The starting design is a 92-residue minibinder that lays its first and third helices against a largely helical face of its target, a DUF2007 domain-containing protein from Flavobacteriaceae. All structures and effects described here are computed predictions, not measurements, and real binding may differ.

Target sequence: MTEEYTKVFTESTIIVKRLHTILKEAGVSSRLSDRVESARLGGFGVPPNSVELFVLNEDIKKAQPIIDSFKEKINS

Starting binder sequence: SMKEKAAEKIKLEILDAIDDIYLIAKKYKSADVVLRKTDEFIAKILAEIDEEGFDEETEEELLELLRLIKALAIRVAARVRRRNRAAARRNN

A model of the two together, with the target as the first chain:
């Protein structure tokens, strides 16, 4: 049976990689997906928000507070 | 292997530094401080990479992460400059 995932976060590659590590340390499996169409928008070496992070539906309850805390940290 | 564990440790150290970039931006509200402390961090990591002597593929992976960290710091520094400029206009 294919496991169901939900997209929970979108940001630059390095930021998504950081959140993936934080979730992994908390025992939450996540998967990264890169969206090709967003890669060409900046034009000046500052890439657009292009990487999506997915979490298993069954893990969202555990993941959401971690994701929310992380969003607050990077939104300052 | 021990080299693989060393590479993974450096990779996690680089990713953890992302938190510090945002904290520095919040604390100092200075684009120059953000960029300077990021460059100091990058220099520290480059020295660690050089000391370990990784193969070419591993080294390139770590260097790419450092390039991404610098790009992030530049974007965060630019955001700091915009916020400082907006704050100055409200005071006029």
């Amino acid at each position: 049976m294919t496991e169901e995932y939900t997209k929970v976060f979108t940001e630059s590659t390095i930021i998504v990689k950081r959140l993936h590590t934080i979730l992994k340390e908390a025992g939450v499996s996540s998967r990264l997906s890169d969206r090709v169409e967003s890669a060409r928008l900046g034009g000046f070496g500052v890439p657009p928000n292009s990487v999506e992070l997915f979490v298993l539906n069954e893990d969202i309850k555990k993941a959401q507070p971690i994701i929310d805390s992380f969003k607050e940290k990077i939104n300052s | 292997s021990m080299k693989e564990k060393a590479a993974e440790k450096i990779k996690l150290e680089i990713l953890d530094a992302i938190d510090d970039i945002y904290l520095i931006a919040k604390k100092y509200k200075s684009a120059d401080v953000v960029l300077r402390k990021t460059d100091e961090f990058i220099a520290k990591i480059l020295a660690e990479i050089d000391e370990e002597g990784f193969d070419e593929e591993t080294e390139e992976e770590l260097l790419e992460l450092l390039r991404l960290i610098k790009a992030l710091a530049i974007r965060v520094a630019a955001r700091v400059r915009r916020r400082n400029r907006a704050a100055a206009r409200r005071n006029n």

The binder's Leu15, Ile18, Leu68, Ile69 and Leu72 gather around the target's Ile14, while its Tyr22 rests against target Ile15 and Ile74. Binder Asp16 and Asp19 form salt bridges with target Arg18, and Asp19 also pairs with target Lys73. On the third helix, Arg75 hydrogen-bonds to target Ser12, and Arg79 and Arg83 reach the backbone at the target's C-terminal end.

What happens when the binder takes Leu15Glu and Arg75Met together? Predicted affinity is lower. Leu15 lies against target Ile14 and Lys17, and glutamate brings a charge to that partly nonpolar spot, while methionine cannot reproduce arginine's hydrogen bond to target Ser12. Either could be responsible, since the mutant cannot be placed reliably on the target.

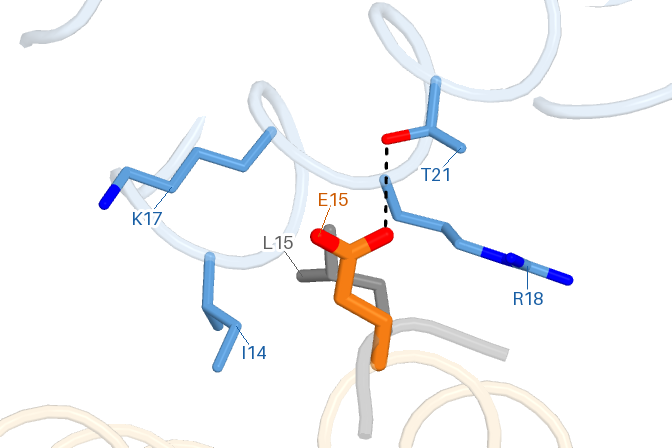
Leu15Glu beside target Ile14, Lys17, Arg18 and Thr21, with the old side chain gray, the new one orange and target residues blue. Throughout, dashed lines are the polar contacts of just the one model drawn; some don't hold up in repeat predictions, and the text doesn't count them.

How does the binder fare with two tryptophans, Tyr22Trp and Arg79Trp? It underperforms the start in silico. Tyr22 fits against target Ile15 and Ile74, and Arg79 hydrogen-bonds to the backbone of target Ile74 and Ser76. Bulky indole rings may disturb either arrangement, but no dependable bound structure emerges to show which.

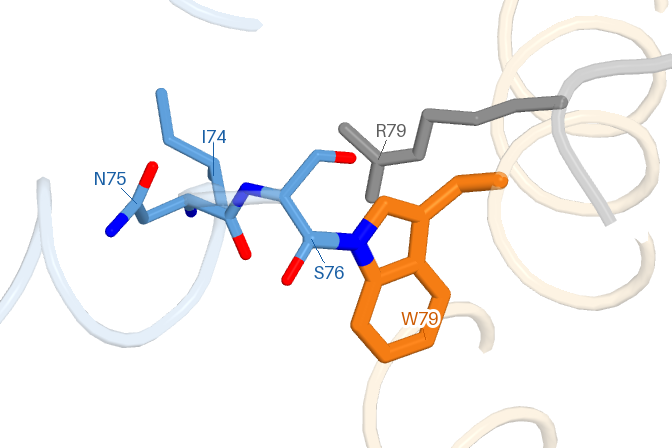
Arg79Trp with target Ile74, Asn75 and Ser76.

And Leu15Phe with Asp16Met, side by side on the first helix? This mutant is predicted to bind more weakly than the start. A rigid ring replaces the leucine that meets target Ile14 and Lys17, and the charge paired with target Arg18 disappears. The binding mode is uncertain, so neither replacement can be singled out.

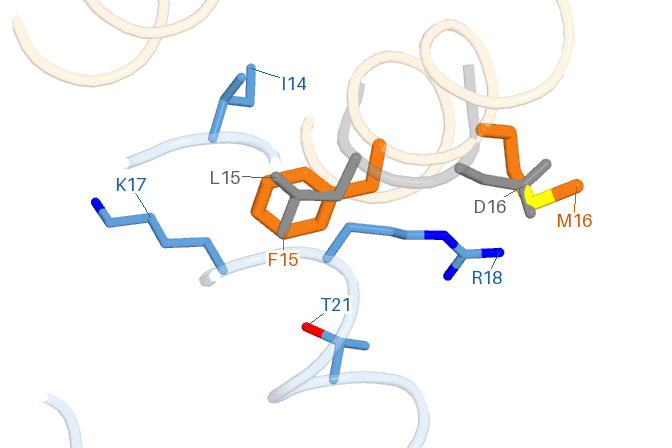
Leu15Phe and Asp16Met near target Ile14, Lys17, Arg18 and Thr21.

What does Arg79Tyr do by itself? It is predicted to diminish binding, and the start remains the best design so far. The mutant has no trustworthy placement, but chemistry suggests a reason: flexible arginine can donate hydrogen bonds to the backbone of both target Ile74 and Ser76, whereas tyrosine offers one hydroxyl on a stiff ring.

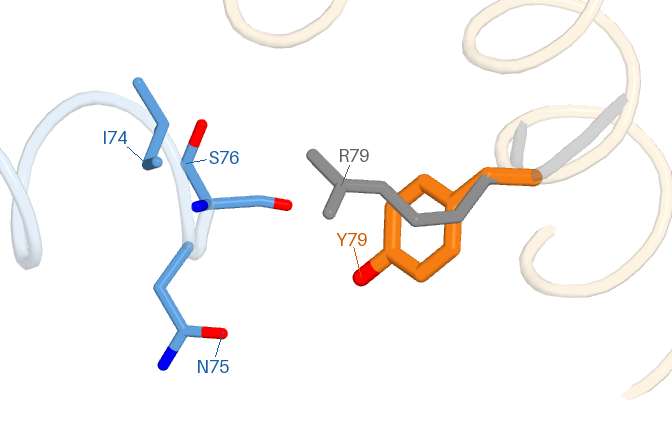
Arg79Tyr, laid onto the earlier design's pose, with target Ile74, Asn75 and Ser76.

Suppose we shorten a third-helix side chain with Leu72Ala? Predicted affinity is higher, and the replacement is carried forward. Leucine presses on target Ile14 and Ile15, whereas alanine only grazes Ile14, and binder Ile18 now reaches target Ile15. The nonpolar cluster may settle differently with the extra room, though the contacts do not fully explain the gain.

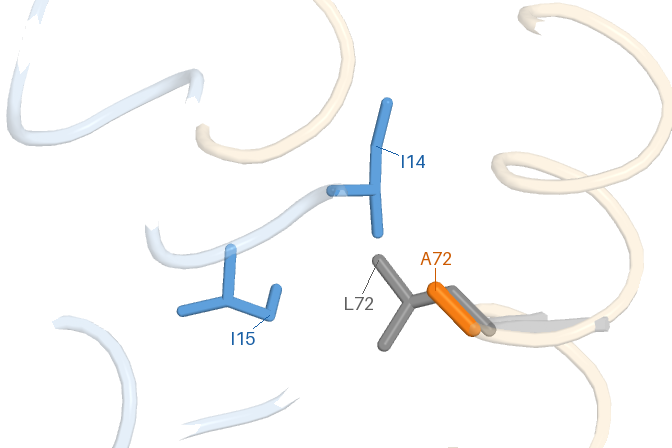
Leu72Ala with target Ile14 and Ile15.

What if we add Ile18Val on the first helix? The mutant is predicted to bind more tightly and becomes the best design so far. Isoleucine contacts target Ile14, Ile15 and Arg18, while valine, one carbon smaller, keeps only Arg18. Relief of crowding is a plausible reading, and a reminder that more contact need not mean a better fit.

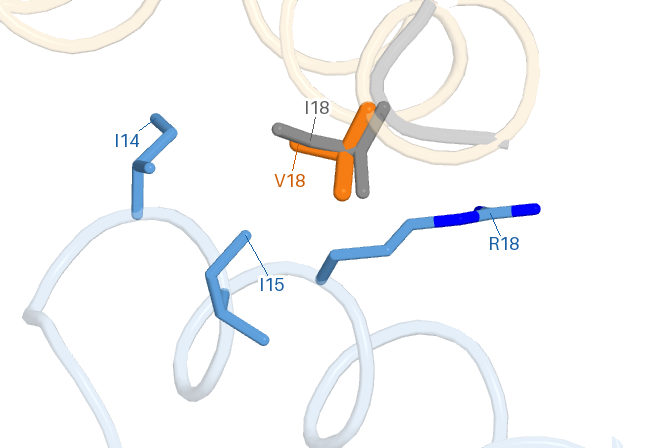
Ile18Val facing target Ile14, Ile15 and Arg18.

Where does a longer acid, Asp16Glu, take us? It is predicted to boost binding, so it stays. Aspartate's packing and salt bridge with target Arg18 are lost, and glutamate sits near the similarly charged target Glu25, which hardly explains an improvement. Elsewhere, binder Arg83 gains a hydrogen bond to the backbone of target Asn75, so the benefit may be indirect.

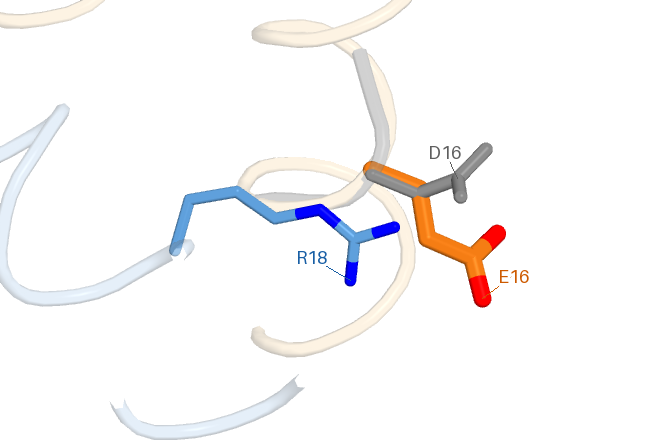
Asp16Glu beside target Arg18.

How does Arg79Tyr behave in this new setting? Predicted affinity is far lower than for the best design so far. Arginine hydrogen-bonds to the backbone of target Ile74, but tyrosine finds no lasting partner. The binder shifts and its Arg83 loses the bond to target Asn75, suggesting that Arg79 helps anchor this end of the helix.

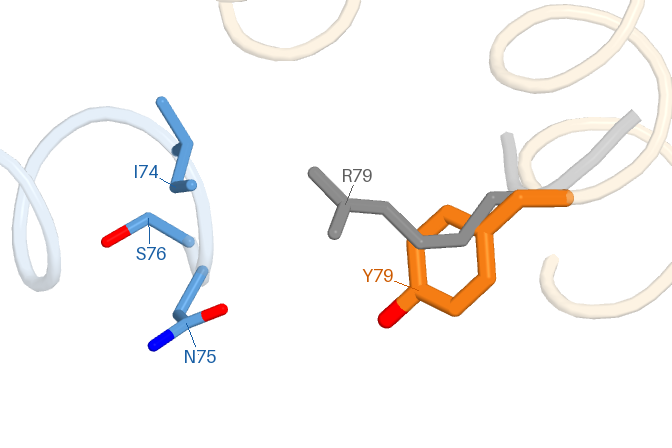
Arg79Tyr alongside target Ile74, Asn75 and Ser76.

What follows when two leucines turn polar, with Leu12Lys and Leu68Asn? The mutant underperforms in silico by a wide margin. Binder position 12 merely trades a glancing contact with target Thr21 for one with Glu25. Binder Leu68 covers target Thr13 and Ile14, while asparagine meets only Ile14. A polar amide against that hydrophobic side chain is the likelier cause, although neither replacement is tested alone.

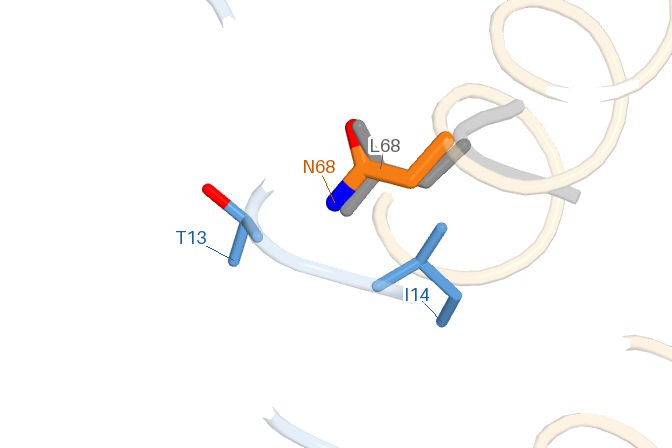
Leu68Asn with target Thr13 and Ile14.

What would you expect from Leu23Asp combined with Ala72Leu? This mutant outperforms the best design so far in silico, and both replacements are kept. Leu23 has no consistent target contact, whereas aspartate forms a salt bridge with target Lys73, which binder Asp19 gives up. The restored Leu72 covers target Ile14 and Ile15, as binder Leu15 leaves Ile14 and binder Tyr22 leaves Ile15. Since alanine does better at position 72 in the starting design, either the new salt bridge outweighs a cost of leucine, or leucine fits better once Val18 is present. This pair cannot separate those possibilities.

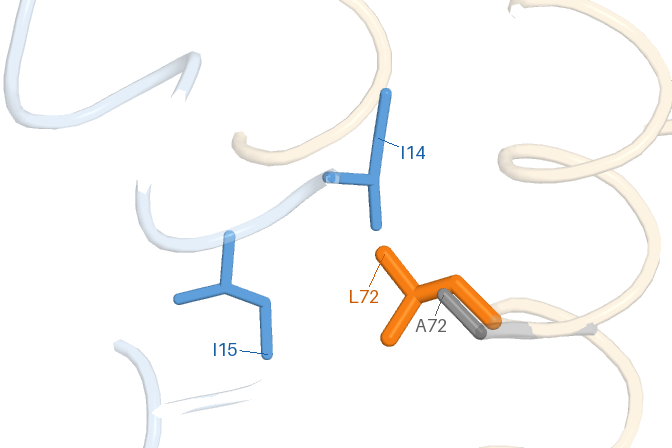
Ala72Leu against target Ile14 and Ile15.

What comes of removing a hydroxyl with Tyr22Phe? Predicted affinity is about the same, and tyrosine stays. The ring keeps its contact with target Ile74 and adds Ile15, while binder Arg75 moves from target Ser12 to a salt bridge with Glu11. The hydroxyl appears dispensable.

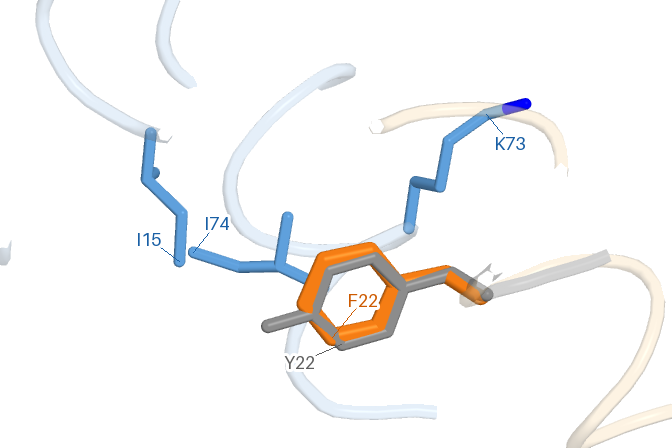
Tyr22Phe among target Ile15, Lys73 and Ile74.

With Asp23 and Leu72 in the binder, what is the effect of Arg79Tyr? The mutant is predicted to bind more weakly. Hydrogen bonds to the backbone of target Ile74 and Ser76 give way to a light brush against Asn75 and Ser76, and binder Arg83 loses its bond to Asn75. Binder Leu15 regains target Ile14, and binder Arg75 exchanges target Ser12 for Glu11 and Asn49, apparently without making up the loss.

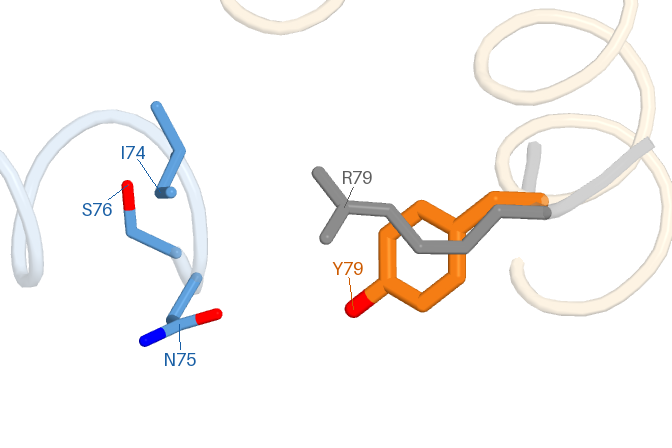
Arg79Tyr near target Ile74, Asn75 and Ser76.

How about taking away a charge with Glu16Met? It performs about equally in silico and is not adopted. Methionine removes the like-charge pairing with target Glu25 and only skims target Arg18, which suggests that any repulsion here costs little.

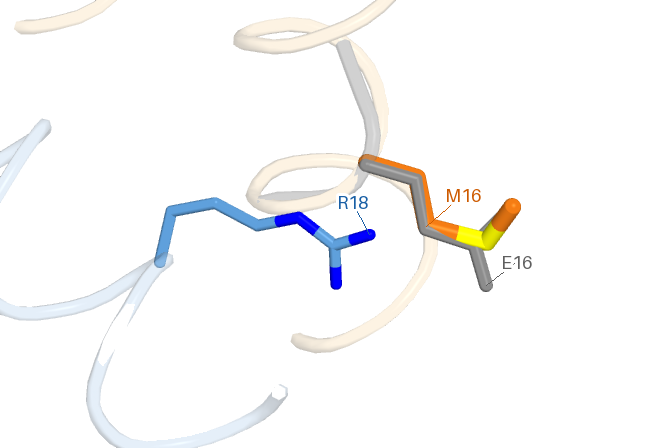
Glu16Met next to target Arg18.

What does Ile24Thr bring to the first helix? Predicted binding is essentially unchanged, so isoleucine remains. Neither side chain steadily engages the target, which fits that result, although binder Leu65 does lose its contact with target Lys17.

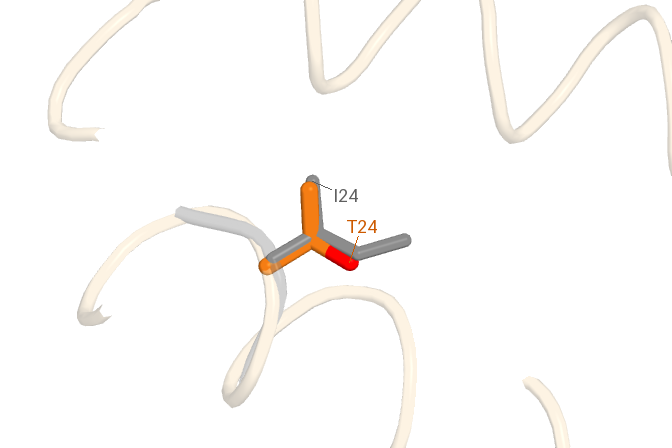
Ile24Thr, with no target residue close enough to be drawn.

And if we pair Leu15Ile with Asp19Pro? The mutant is predicted to bind far more weakly. Isoleucine keeps the contact with target Lys17 and adds Arg18. Proline also touches Arg18 but cannot replace aspartate's salt bridge, and with no backbone amide hydrogen it may distort the helix. Among other shifts, binder Leu12 leaves target Thr21 and binder Lys26 bonds to target Ser76. Proline is the stronger suspect, though its effect is not isolated.

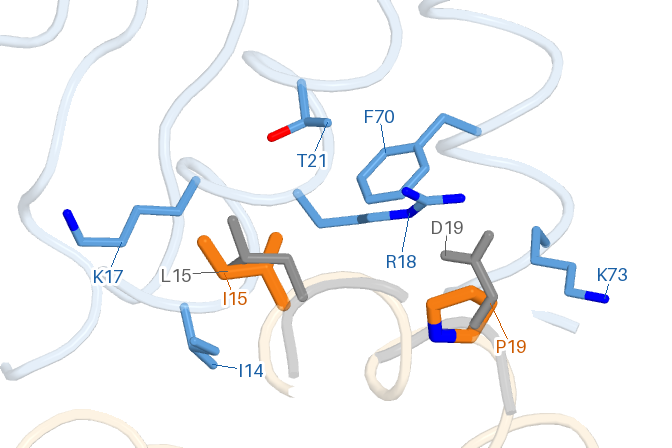
Leu15Ile and Asp19Pro with target Ile14, Lys17, Arg18, Thr21, Phe70 and Lys73.

How does an acid on the third helix, Leu65Asp, compare? Predicted affinity holds about level, and leucine is retained. Packing against target Lys17 becomes a salt bridge with it, plus a contact with Ile14. Binder Leu15 also meets target Ile14, and binder Arg75 swaps target Ser12 for Glu11. The new ion pair may simply repay the cost of stripping water from the charges.

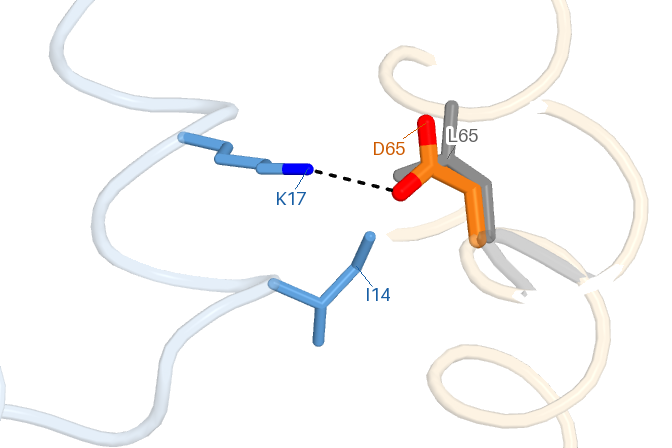
Leu65Asp with target Ile14 and Lys17.

The best design overall carries Asp16Glu, Ile18Val and Leu23Asp, with position 72 back at leucine. It far outperforms the start in silico, and its interface is predicted with confidence.

Final binder sequence: SMKEKAAEKIKLEILEAVDDIYDIAKKYKSADVVLRKTDEFIAKILAEIDEEGFDEETEEELLELLRLIKALAIRVAARVRRRNRAAARRNN

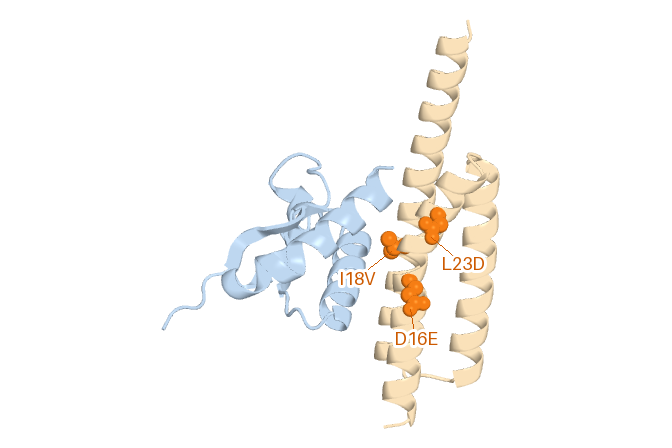
The whole final complex, with the target pale blue, the binder pale orange and side chains that differ from the start as orange spheres.

So what does this target want from a binder? The predictions favor nonpolar cover for target Ile14 and Ile15, supplied by binder Val18, Leu68, Ile69 and Leu72, with valine preferred to isoleucine at 18 and the ideal size at 72 unsettled. Around that core, they favor leucine at binder position 15 against target Lys17, tyrosine or phenylalanine at 22 against target Ile74, and acids at 19 and 23 facing target Arg18 and Lys73. Binder Arg79, accompanied by Arg83, supplies hydrogen bonds to the target's C-terminal backbone. There is more freedom at binder positions 24 and 65, and at 16, where glutamate does better than aspartate and methionine serves about as well as glutamate.

The clearest thing to avoid is tyrosine at binder position 79, which lowers predicted affinity in every setting tried. More tentatively, because the evidence comes from paired replacements, the predictions disfavor a polar side chain at 68, proline within the first helix, glutamate or phenylalanine at 15, and tryptophan at 22 or 79.